Engineer: A loop proline, flanked by phenylalanine and glycine, marks this site on a bacterial GAF domain-containing protein.

The target sequence is MRRAGGRHDWIARDCGRHSPPDRGRRRTQTRACSRSDQKTLTSKSSTYAECYDAIVAIWNDEGGASLDTIALMATISSVLANAFPHFFWTGFYRVLDGRLVVGPYIGTVGCLQIEFGRGVCGTAAARRETVIVPDVNQFPGHIACDPNSKSEIVVPVFDRDGALIAVLDVDSDRLDAFDDEDRRELERIVALFSR

The starting minibinder, 93 residues long, is MSDEEKVEEVRKLLEWQAEGYELGYVERETILEVEMLEENVYYYRSERVYKNGEVKLREFYVRLEEEDGLYVIYTLETEDYPAVPFAVIKLEQ

In silico complex, binder last:
Amino acid sequence: MRRAGGRHDWIARDCGRHSPPDRGRRRTQTRACSRSDQKTLTSKSSTYAECYDAIVAIWNDEGGASLDTIALMATISSVLANAFPHFFWTGFYRVLDGRLVVGPYIGTVGCLQIEFGRGVCGTAAARRETVIVPDVNQFPGHIACDPNSKSEIVVPVFDRDGALIAVLDVDSDRLDAFDDEDRRELERIVALFSR
Amino acid sequence: MSDEEKVEEVRKLLEWQAEGYELGYVERETILEVEMLEENVYYYRSERVYKNGEVKLREFYVRLEEEDGLYVIYTLETEDYPAVPFAVIKLEQ
């Protein structure tokens, strides 16, 4: 089984996190050292933790597993887009009648429908695995829906029965913006759909 | 399957993949050359025409894998980039 992102190299390089969404209280930043990453990567973990806590708090308050799927997609998209300034497009493509149809998102309007197996979103959906694209201009199957996109991560979303219901698609205006930490954190966030 | 037949199958998959771009900034992509370099590893060139009139010649090295009833095409891993799957089609049942 192939995995995206050349896990061994990415893990060895990625130590941290940054880029907090809000000017809340910052006591200290922990800066992990990474050869390819700016100091902001050590705050990335902190930013994801804040996103997760906010999303889970809303989820619990609004019915948990009974929360409307579209409402949760819209909430996740908004929280993530506000938390990470480089997330140029953040949103969902829903599985409808065997294809991907755009759902809630933050960003410019682009592609409305995507076939399974085509492009990053279609590949992630067909393989049911997260796909990380370090440079969209060097990706053969990149669909150029937004000229400002430079890197992308697509995370499959499953319901409680294990059925694929969507993909979460995040495009960054920075090259090589996503690694295994983003994969783990985004997969954890969208796992709320399967609770 | 002969090497020539394998090359033709890969070309068809790449052409199918290239047909999906018309909603974005790409007007069309035409697959030009497909060459087997070794078993399951291919080189190809394409011409991509953008809606703003820009034309780019592109070339890629890819690996084809058969996975659990699927054909999956990956980019080759390089020093700078991991292998990335970018096209999937179901194999005939």

How do they meet?

Analyst: That proline is the target's Pro140, and the binder's Phe60, Thr75 and Phe86 gather around it. Binder loops reach target Pro134 and Ala144, while the last strand lies against the target helix bearing Thr123 and Arg127. Every structure and binding outcome here is a prediction, with no measurement behind it.

Engineer: Say whether histidine in place of the binder's Tyr25 raises binding.

Analyst: It doesn't; predicted binding is flat. Either loop residue makes a backbone hydrogen bond with target Ala144 and lies against Asp146 and Pro147. Histidine adds a bond to the target's Cys145 backbone as the pose shifts, without net benefit. The starting sequence remains the working design.

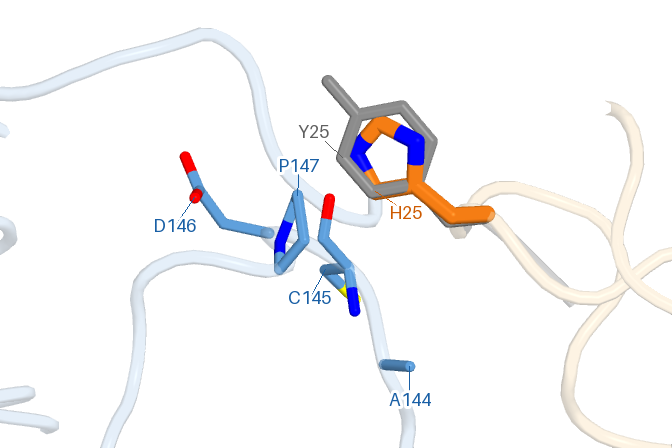
Histidine (orange) in place of Tyr25 (gray), with target Ala144 through Pro147 in blue. Dashes in these pictures mark polar contacts in a single prediction; the text follows the consensus of the predictions, so the two can differ.

Engineer: How do leucine in place of Ile73, glutamate in place of Ala83 and leucine in place of Val84 together change affinity?

Analyst: They are predicted to raise it, and all three enter the working design. In the loop, Val84 touches only target Phe139, whereas leucine also reaches Val133. Positions 73 and 83 have no lasting target contact before or after. Fuller hydrophobic packing is a plausible cause, but the pose moves and no substitution is isolated.

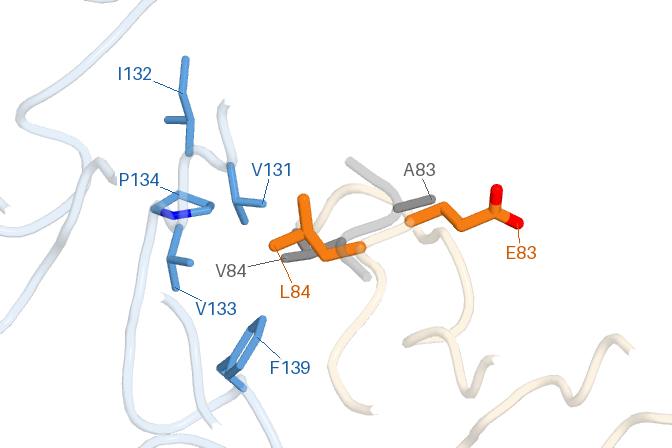
Leucine in place of Val84 and glutamate in place of Ala83, with target Val133, Pro134 and Phe139.

Engineer: Judge the variant with valine in place of Phe60: does binding drop?

Analyst: Yes, computed binding drops. From the third strand, phenylalanine spans target Gln138 and Pro140; the shorter valine reaches only the proline. The pose shifts, and binder Arg48 and Arg58 lose their hydrogen bonds to that loop's backbone, so the ring may help seat the sheet.

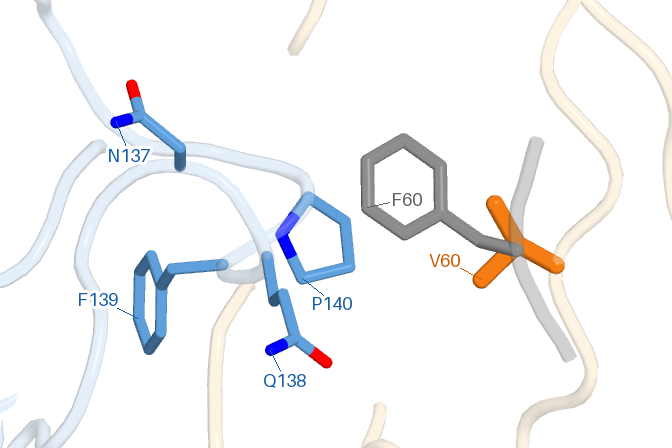
Valine in place of Phe60, beside target Gln138, Phe139 and Pro140.

Engineer: In your view, does tyrosine in place of Leu84 push affinity up or down?

Analyst: Down, and far down, in the prediction. Tyrosine keeps target Val133 and Phe139 and adds Pro134, but binder Pro82 loses that same proline, and binder Tyr81 loses its hold on target Gln138 and the Asp135 backbone. The larger ring probably displaces its own loop neighbours. Leucine stays.

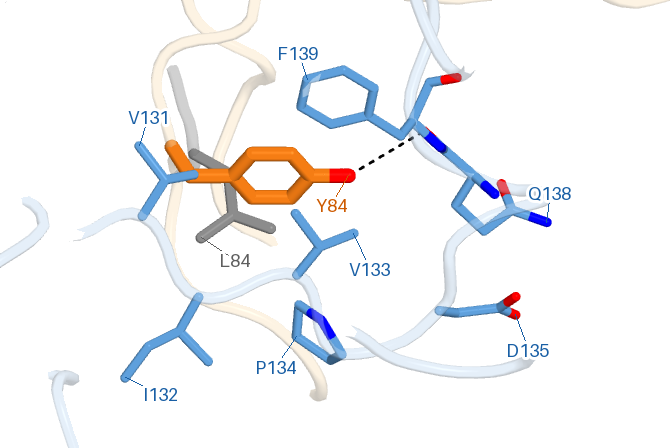
Tyrosine in place of Leu84, near target Val133, Pro134 and Phe139.

Engineer: True or false: compared with the working design, glutamine in place of Leu23 changes binding very little.

Analyst: True, as modelled. This loop residue trades target Gln113 for Cys111 and Ile143, while other contacts come and go in a shifted pose. The exchanges seem to cancel, and leucine is retained.

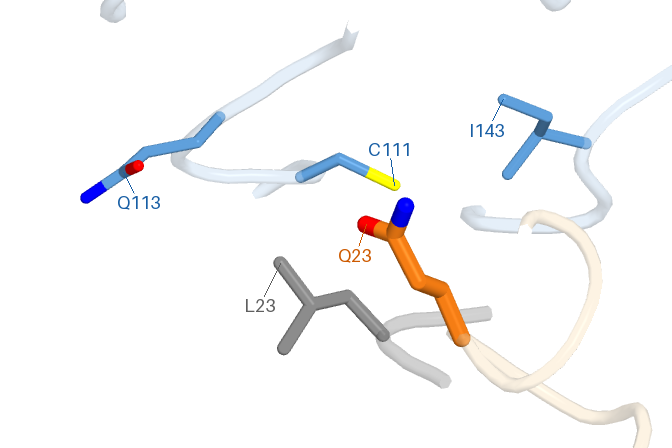
Glutamine in place of Leu23, with target Cys111, Gln113 and Ile143.

Engineer: Is the binder improved by methionine in place of Tyr81?

Analyst: It appears so in the predictions, and methionine joins the working design. It rests on target Pro134, Asp135 and Gln138 as tyrosine does, though without the hydrogen bond to the Asp135 backbone. A flexible side chain may follow this loop surface better than a rigid ring. The shifted pose also brings binder Tyr25 against target Cys145 and Asp146.

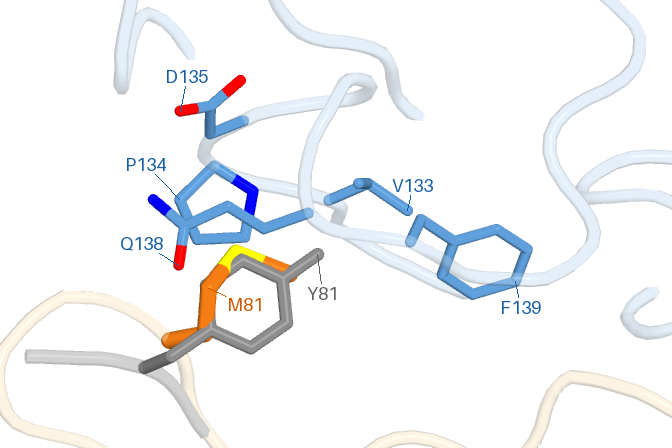
Methionine in place of Tyr81, beside target Pro134, Asp135 and Gln138.

Engineer: Say whether methionine in place of Gln17 raises binding.

Analyst: It does, by prediction, and it is carried forward. From the first helix, glutamine hydrogen-bonds to the target's Pro140 backbone and touches Gly141. Methionine gives up the bond and lies against both residues. A proline ring beside a glycine plausibly suits a nonpolar partner, which costs less to strip of water than an amide.

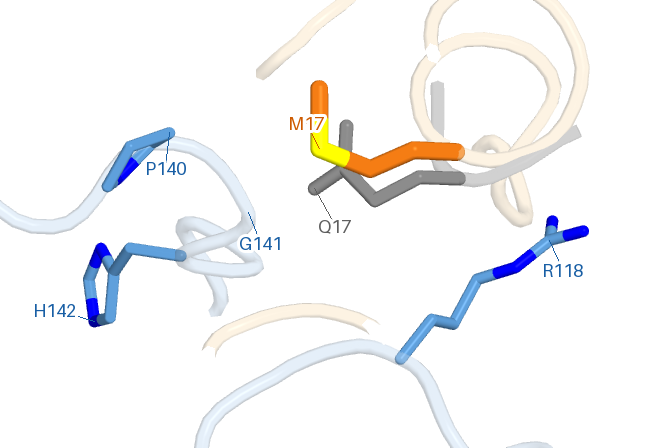
Methionine in place of Gln17, near target Pro140 and Gly141.

Engineer: How does leucine in place of Val88 change affinity?

Analyst: It probably lowers it, going by the model. Both keep the last strand's backbone bond to target Gly117. Valine nestles against target Ala126 and Arg127; leucine keeps Arg127 but exchanges Ala126 for Gly117 and Thr123 as the pose moves. Compact, strand-favoring valine may simply fit beside this helix better.

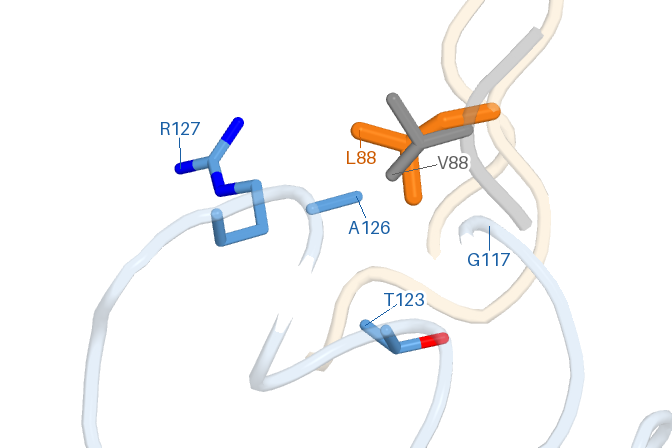
Leucine in place of Val88, with target Gly117, Thr123, Ala126 and Arg127.

Engineer: Judge glutamine in place of Leu23, glycine in place of Asn40 and tyrosine in place of Phe60 together: does binding drop?

Analyst: Yes, it is expected to drop. Gln23 engages target Cys111, Gln113 and Ile143, where leucine now only grazes the first two, and loop position 40 stays out of contact. Tyr60, however, loses target Gln138, and binder Arg48 loses its bond to target His142. Since Gln23 alone is neutral in an earlier design, suspicion falls on position 60, though the glycine could contribute.

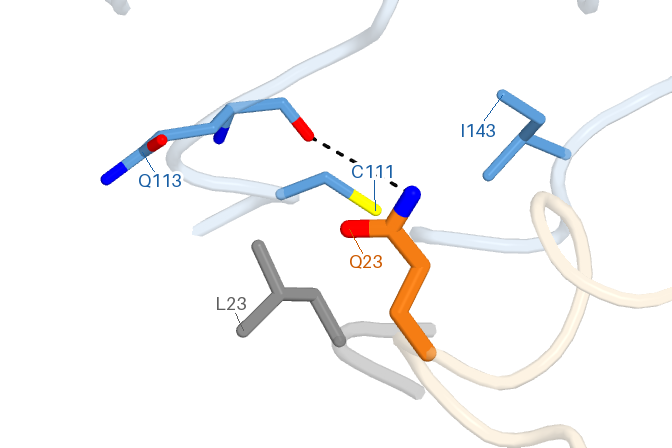
Glutamine in place of Leu23 in the combined variant, with target Cys111, Gln113 and Ile143.

Engineer: Which way does leucine in place of Tyr25 push affinity?

Analyst: Neither way, the prediction suggests. The backbone bond to target Ala144 persists, as does packing with Asp146 and Pro147, and leucine adds packing with Ala144 and Cys145. With tyrosine, histidine and leucine faring alike, the main chain may matter most here. Tyrosine stays.

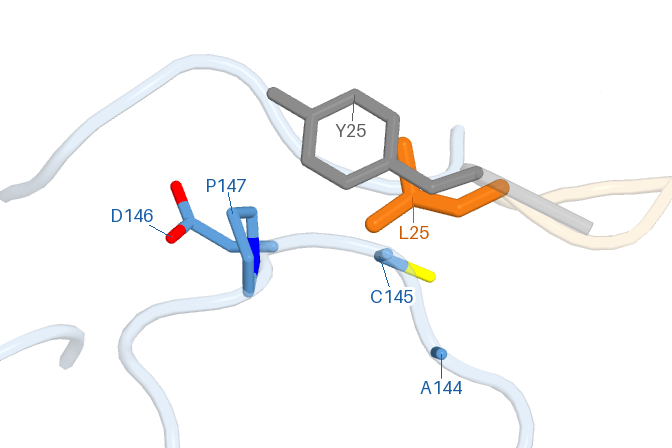
Leucine in place of Tyr25, along target Ala144 through Pro147.

Engineer: True or false: arginine in place of Lys12 changes binding very little.

Analyst: True, as computed. Neither residue at this helix position holds a target contact, and both are positively charged. The working design keeps lysine.

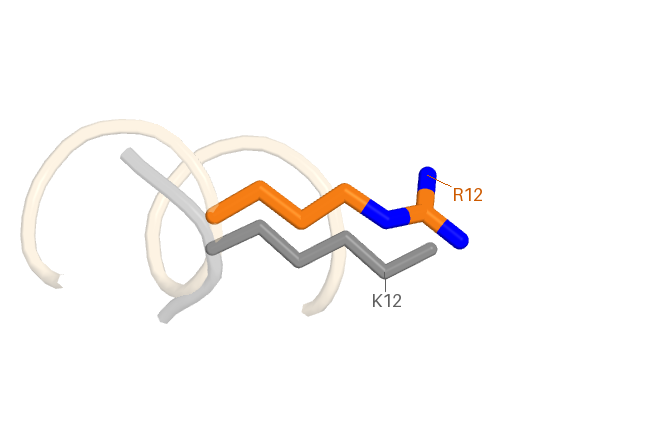
Arginine in place of Lys12, with no target residue near enough to draw.

Engineer: Is the binder improved by alanine in place of Val26?

Analyst: It appears not; predicted binding is about the same, so valine remains. Either loop residue merely brushes target Ala144, presumably leaving little packing to lose. Binder Arg58 drops its bond to the target's Pro140 backbone at no evident cost.

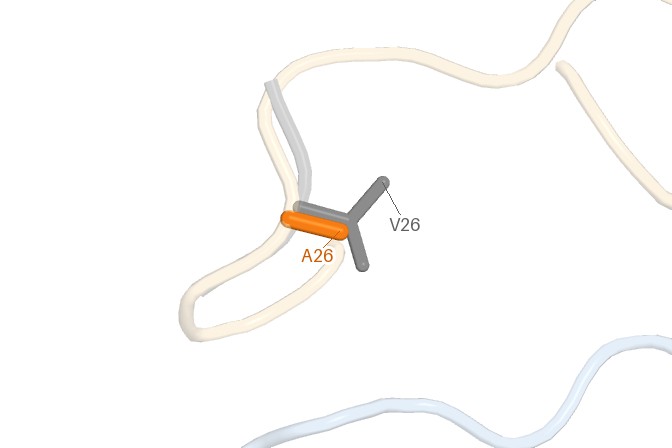
Alanine in place of Val26, with no target residue close enough to show.

Engineer: Say whether arginine in place of Tyr21, glutamine in place of Asp80 and glutamine in place of Ala87 together raise binding.

Analyst: They don't; predicted binding falls steeply. Arg21 loses tyrosine's hydrogen bond to target Glu115, Gln80 loses aspartate's faint touch on target Pro134 and Gln138, and position 87 remains marginal. In the shifted pose, binder Trp16, Met17 and Met81 all shed some packing. The blame cannot be assigned to any one substitution.

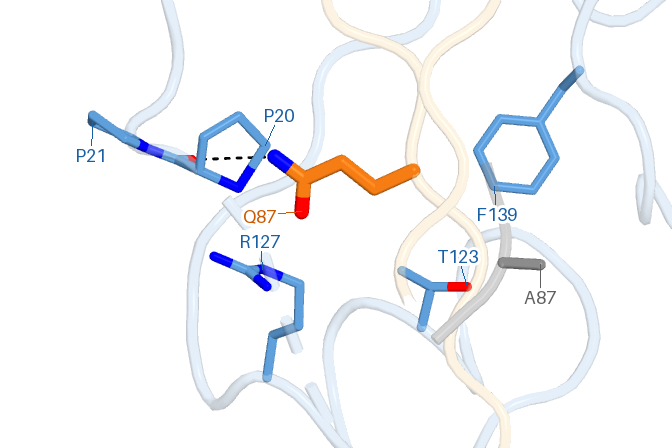
Glutamine in place of Ala87, with target Thr123, Arg127 and Phe139.

Engineer: How does isoleucine in place of Phe86 change affinity?

Analyst: It probably lowers it, according to the prediction. This strand position keeps its backbone bond to target Thr123 and still meets Phe139 and Pro140, but binder Arg58 loses its bonds to the backbone of that pair. A flat aromatic ring may position the target loop better than a branched chain can.

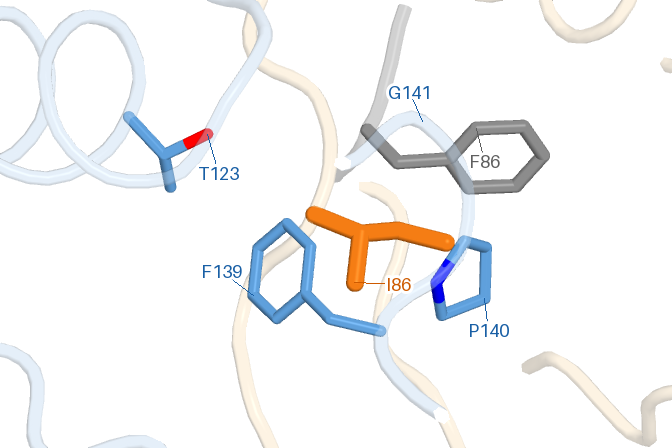
Isoleucine in place of Phe86, beside target Thr123, Phe139 and Pro140.

Engineer: Judge the variant with glutamate in place of Asp80: does binding drop?

Analyst: Yes, predicted binding drops sharply, and the variant cannot be placed reliably on the target, so its contacts are unknown. The loop aspartate only skims target Pro134 and Gln138, and glutamate carries the same charge. The contacts don't explain this result.

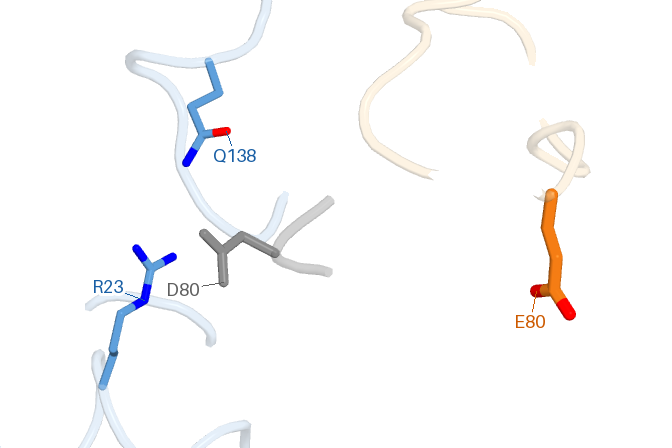
Glutamate in place of Asp80, laid onto the earlier design's pose, with target Arg23 and Gln138.

Engineer: Do glutamine in place of Gly20, valine in place of Tyr44 and tryptophan in place of Arg48 push affinity up or down?

Analyst: Down, by a large predicted margin. On the second strand, tryptophan leans on target Ala144 but forfeits arginine's hydrogen bond to the His142 backbone. Positions 20 and 44 lose glancing contacts with target Arg118 and Pro140, respectively, and binder Trp16, Met17 and Phe60 lose some packing. The missing bond, a stiffer loop or a less well-filled fold could each contribute.

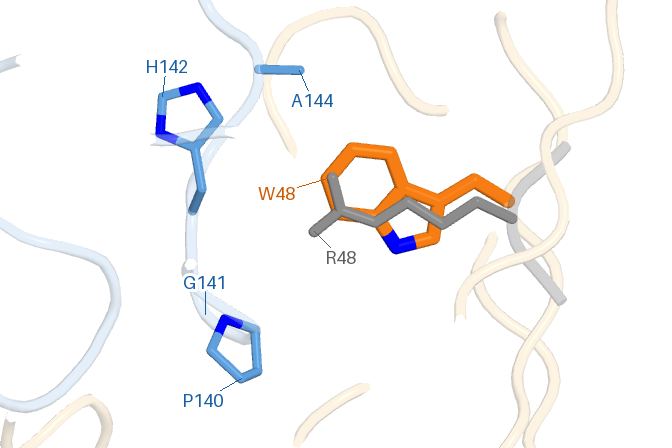
Tryptophan in place of Arg48, near target His142 and Ala144.

Engineer: True or false: glutamine in place of Arg58, isoleucine in place of Val72 and leucine in place of Phe86 together change binding very little.

Analyst: False; modelled binding deteriorates greatly. Gln58 just grazes target Asn137, whereas arginine bonds to the backbone of Phe139 and Pro140. Leu86 still meets that pair but loses the bond to target Thr123. Position 72 stays at the fringe of target Arg127, whose salt bridge with binder Glu67 breaks. These polar losses probably add up, though each substitution's share is unknown.

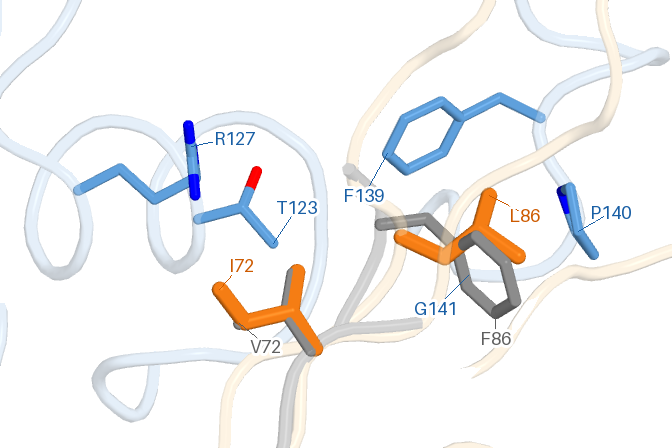
Leucine in place of Phe86 and isoleucine in place of Val72, with target Thr123, Arg127, Phe139 and Pro140.

Engineer: Which design comes out best overall?

Analyst: The one carrying Met17, Leu73, Met81, Glu83 and Leu84. It is predicted to bind far better than the start, with a confidently modelled interface.

Its sequence is MSDEEKVEEVRKLLEWMAEGYELGYVERETILEVEMLEENVYYYRSERVYKNGEVKLREFYVRLEEEDGLYVLYTLETEDMPELPFAVIKLEQ

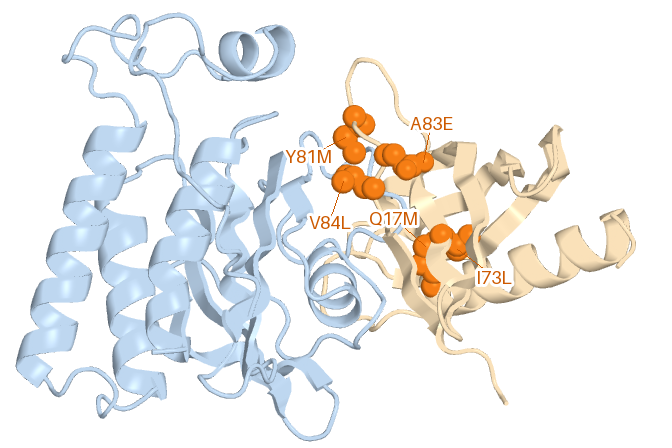
The whole final complex, with the target pale blue, the binder pale orange and the side chains that differ from the start as orange spheres.

Engineer: What does this target want from a binder?

Analyst: The predictions favor nonpolar cover from target Val133 to Gly141: phenylalanines at binder positions 60 and 86 around the central proline, flexible methionines at 17 and 81, and leucine at 84, though its gain comes only as part of a group. Beside the target helix, they prefer compact valine at 88.

They also favor keeping the polar anchors, on less direct evidence: binder Arg48 and Arg58 to the target loop's backbone, binder Tyr21 to target Glu115, and binder Glu67 to target Arg127. Backbone bonds from binder positions 25, 86 and 88 complete the interface, and positions 12, 23, 25 and 26 tolerate the single substitutions tried.

They disfavor valine at 60, isoleucine at 86, extra bulk at 84 or 88 and, for unclear reasons, glutamate at 80. An added contact is no sure gain here, particularly when neighbouring residues lose theirs.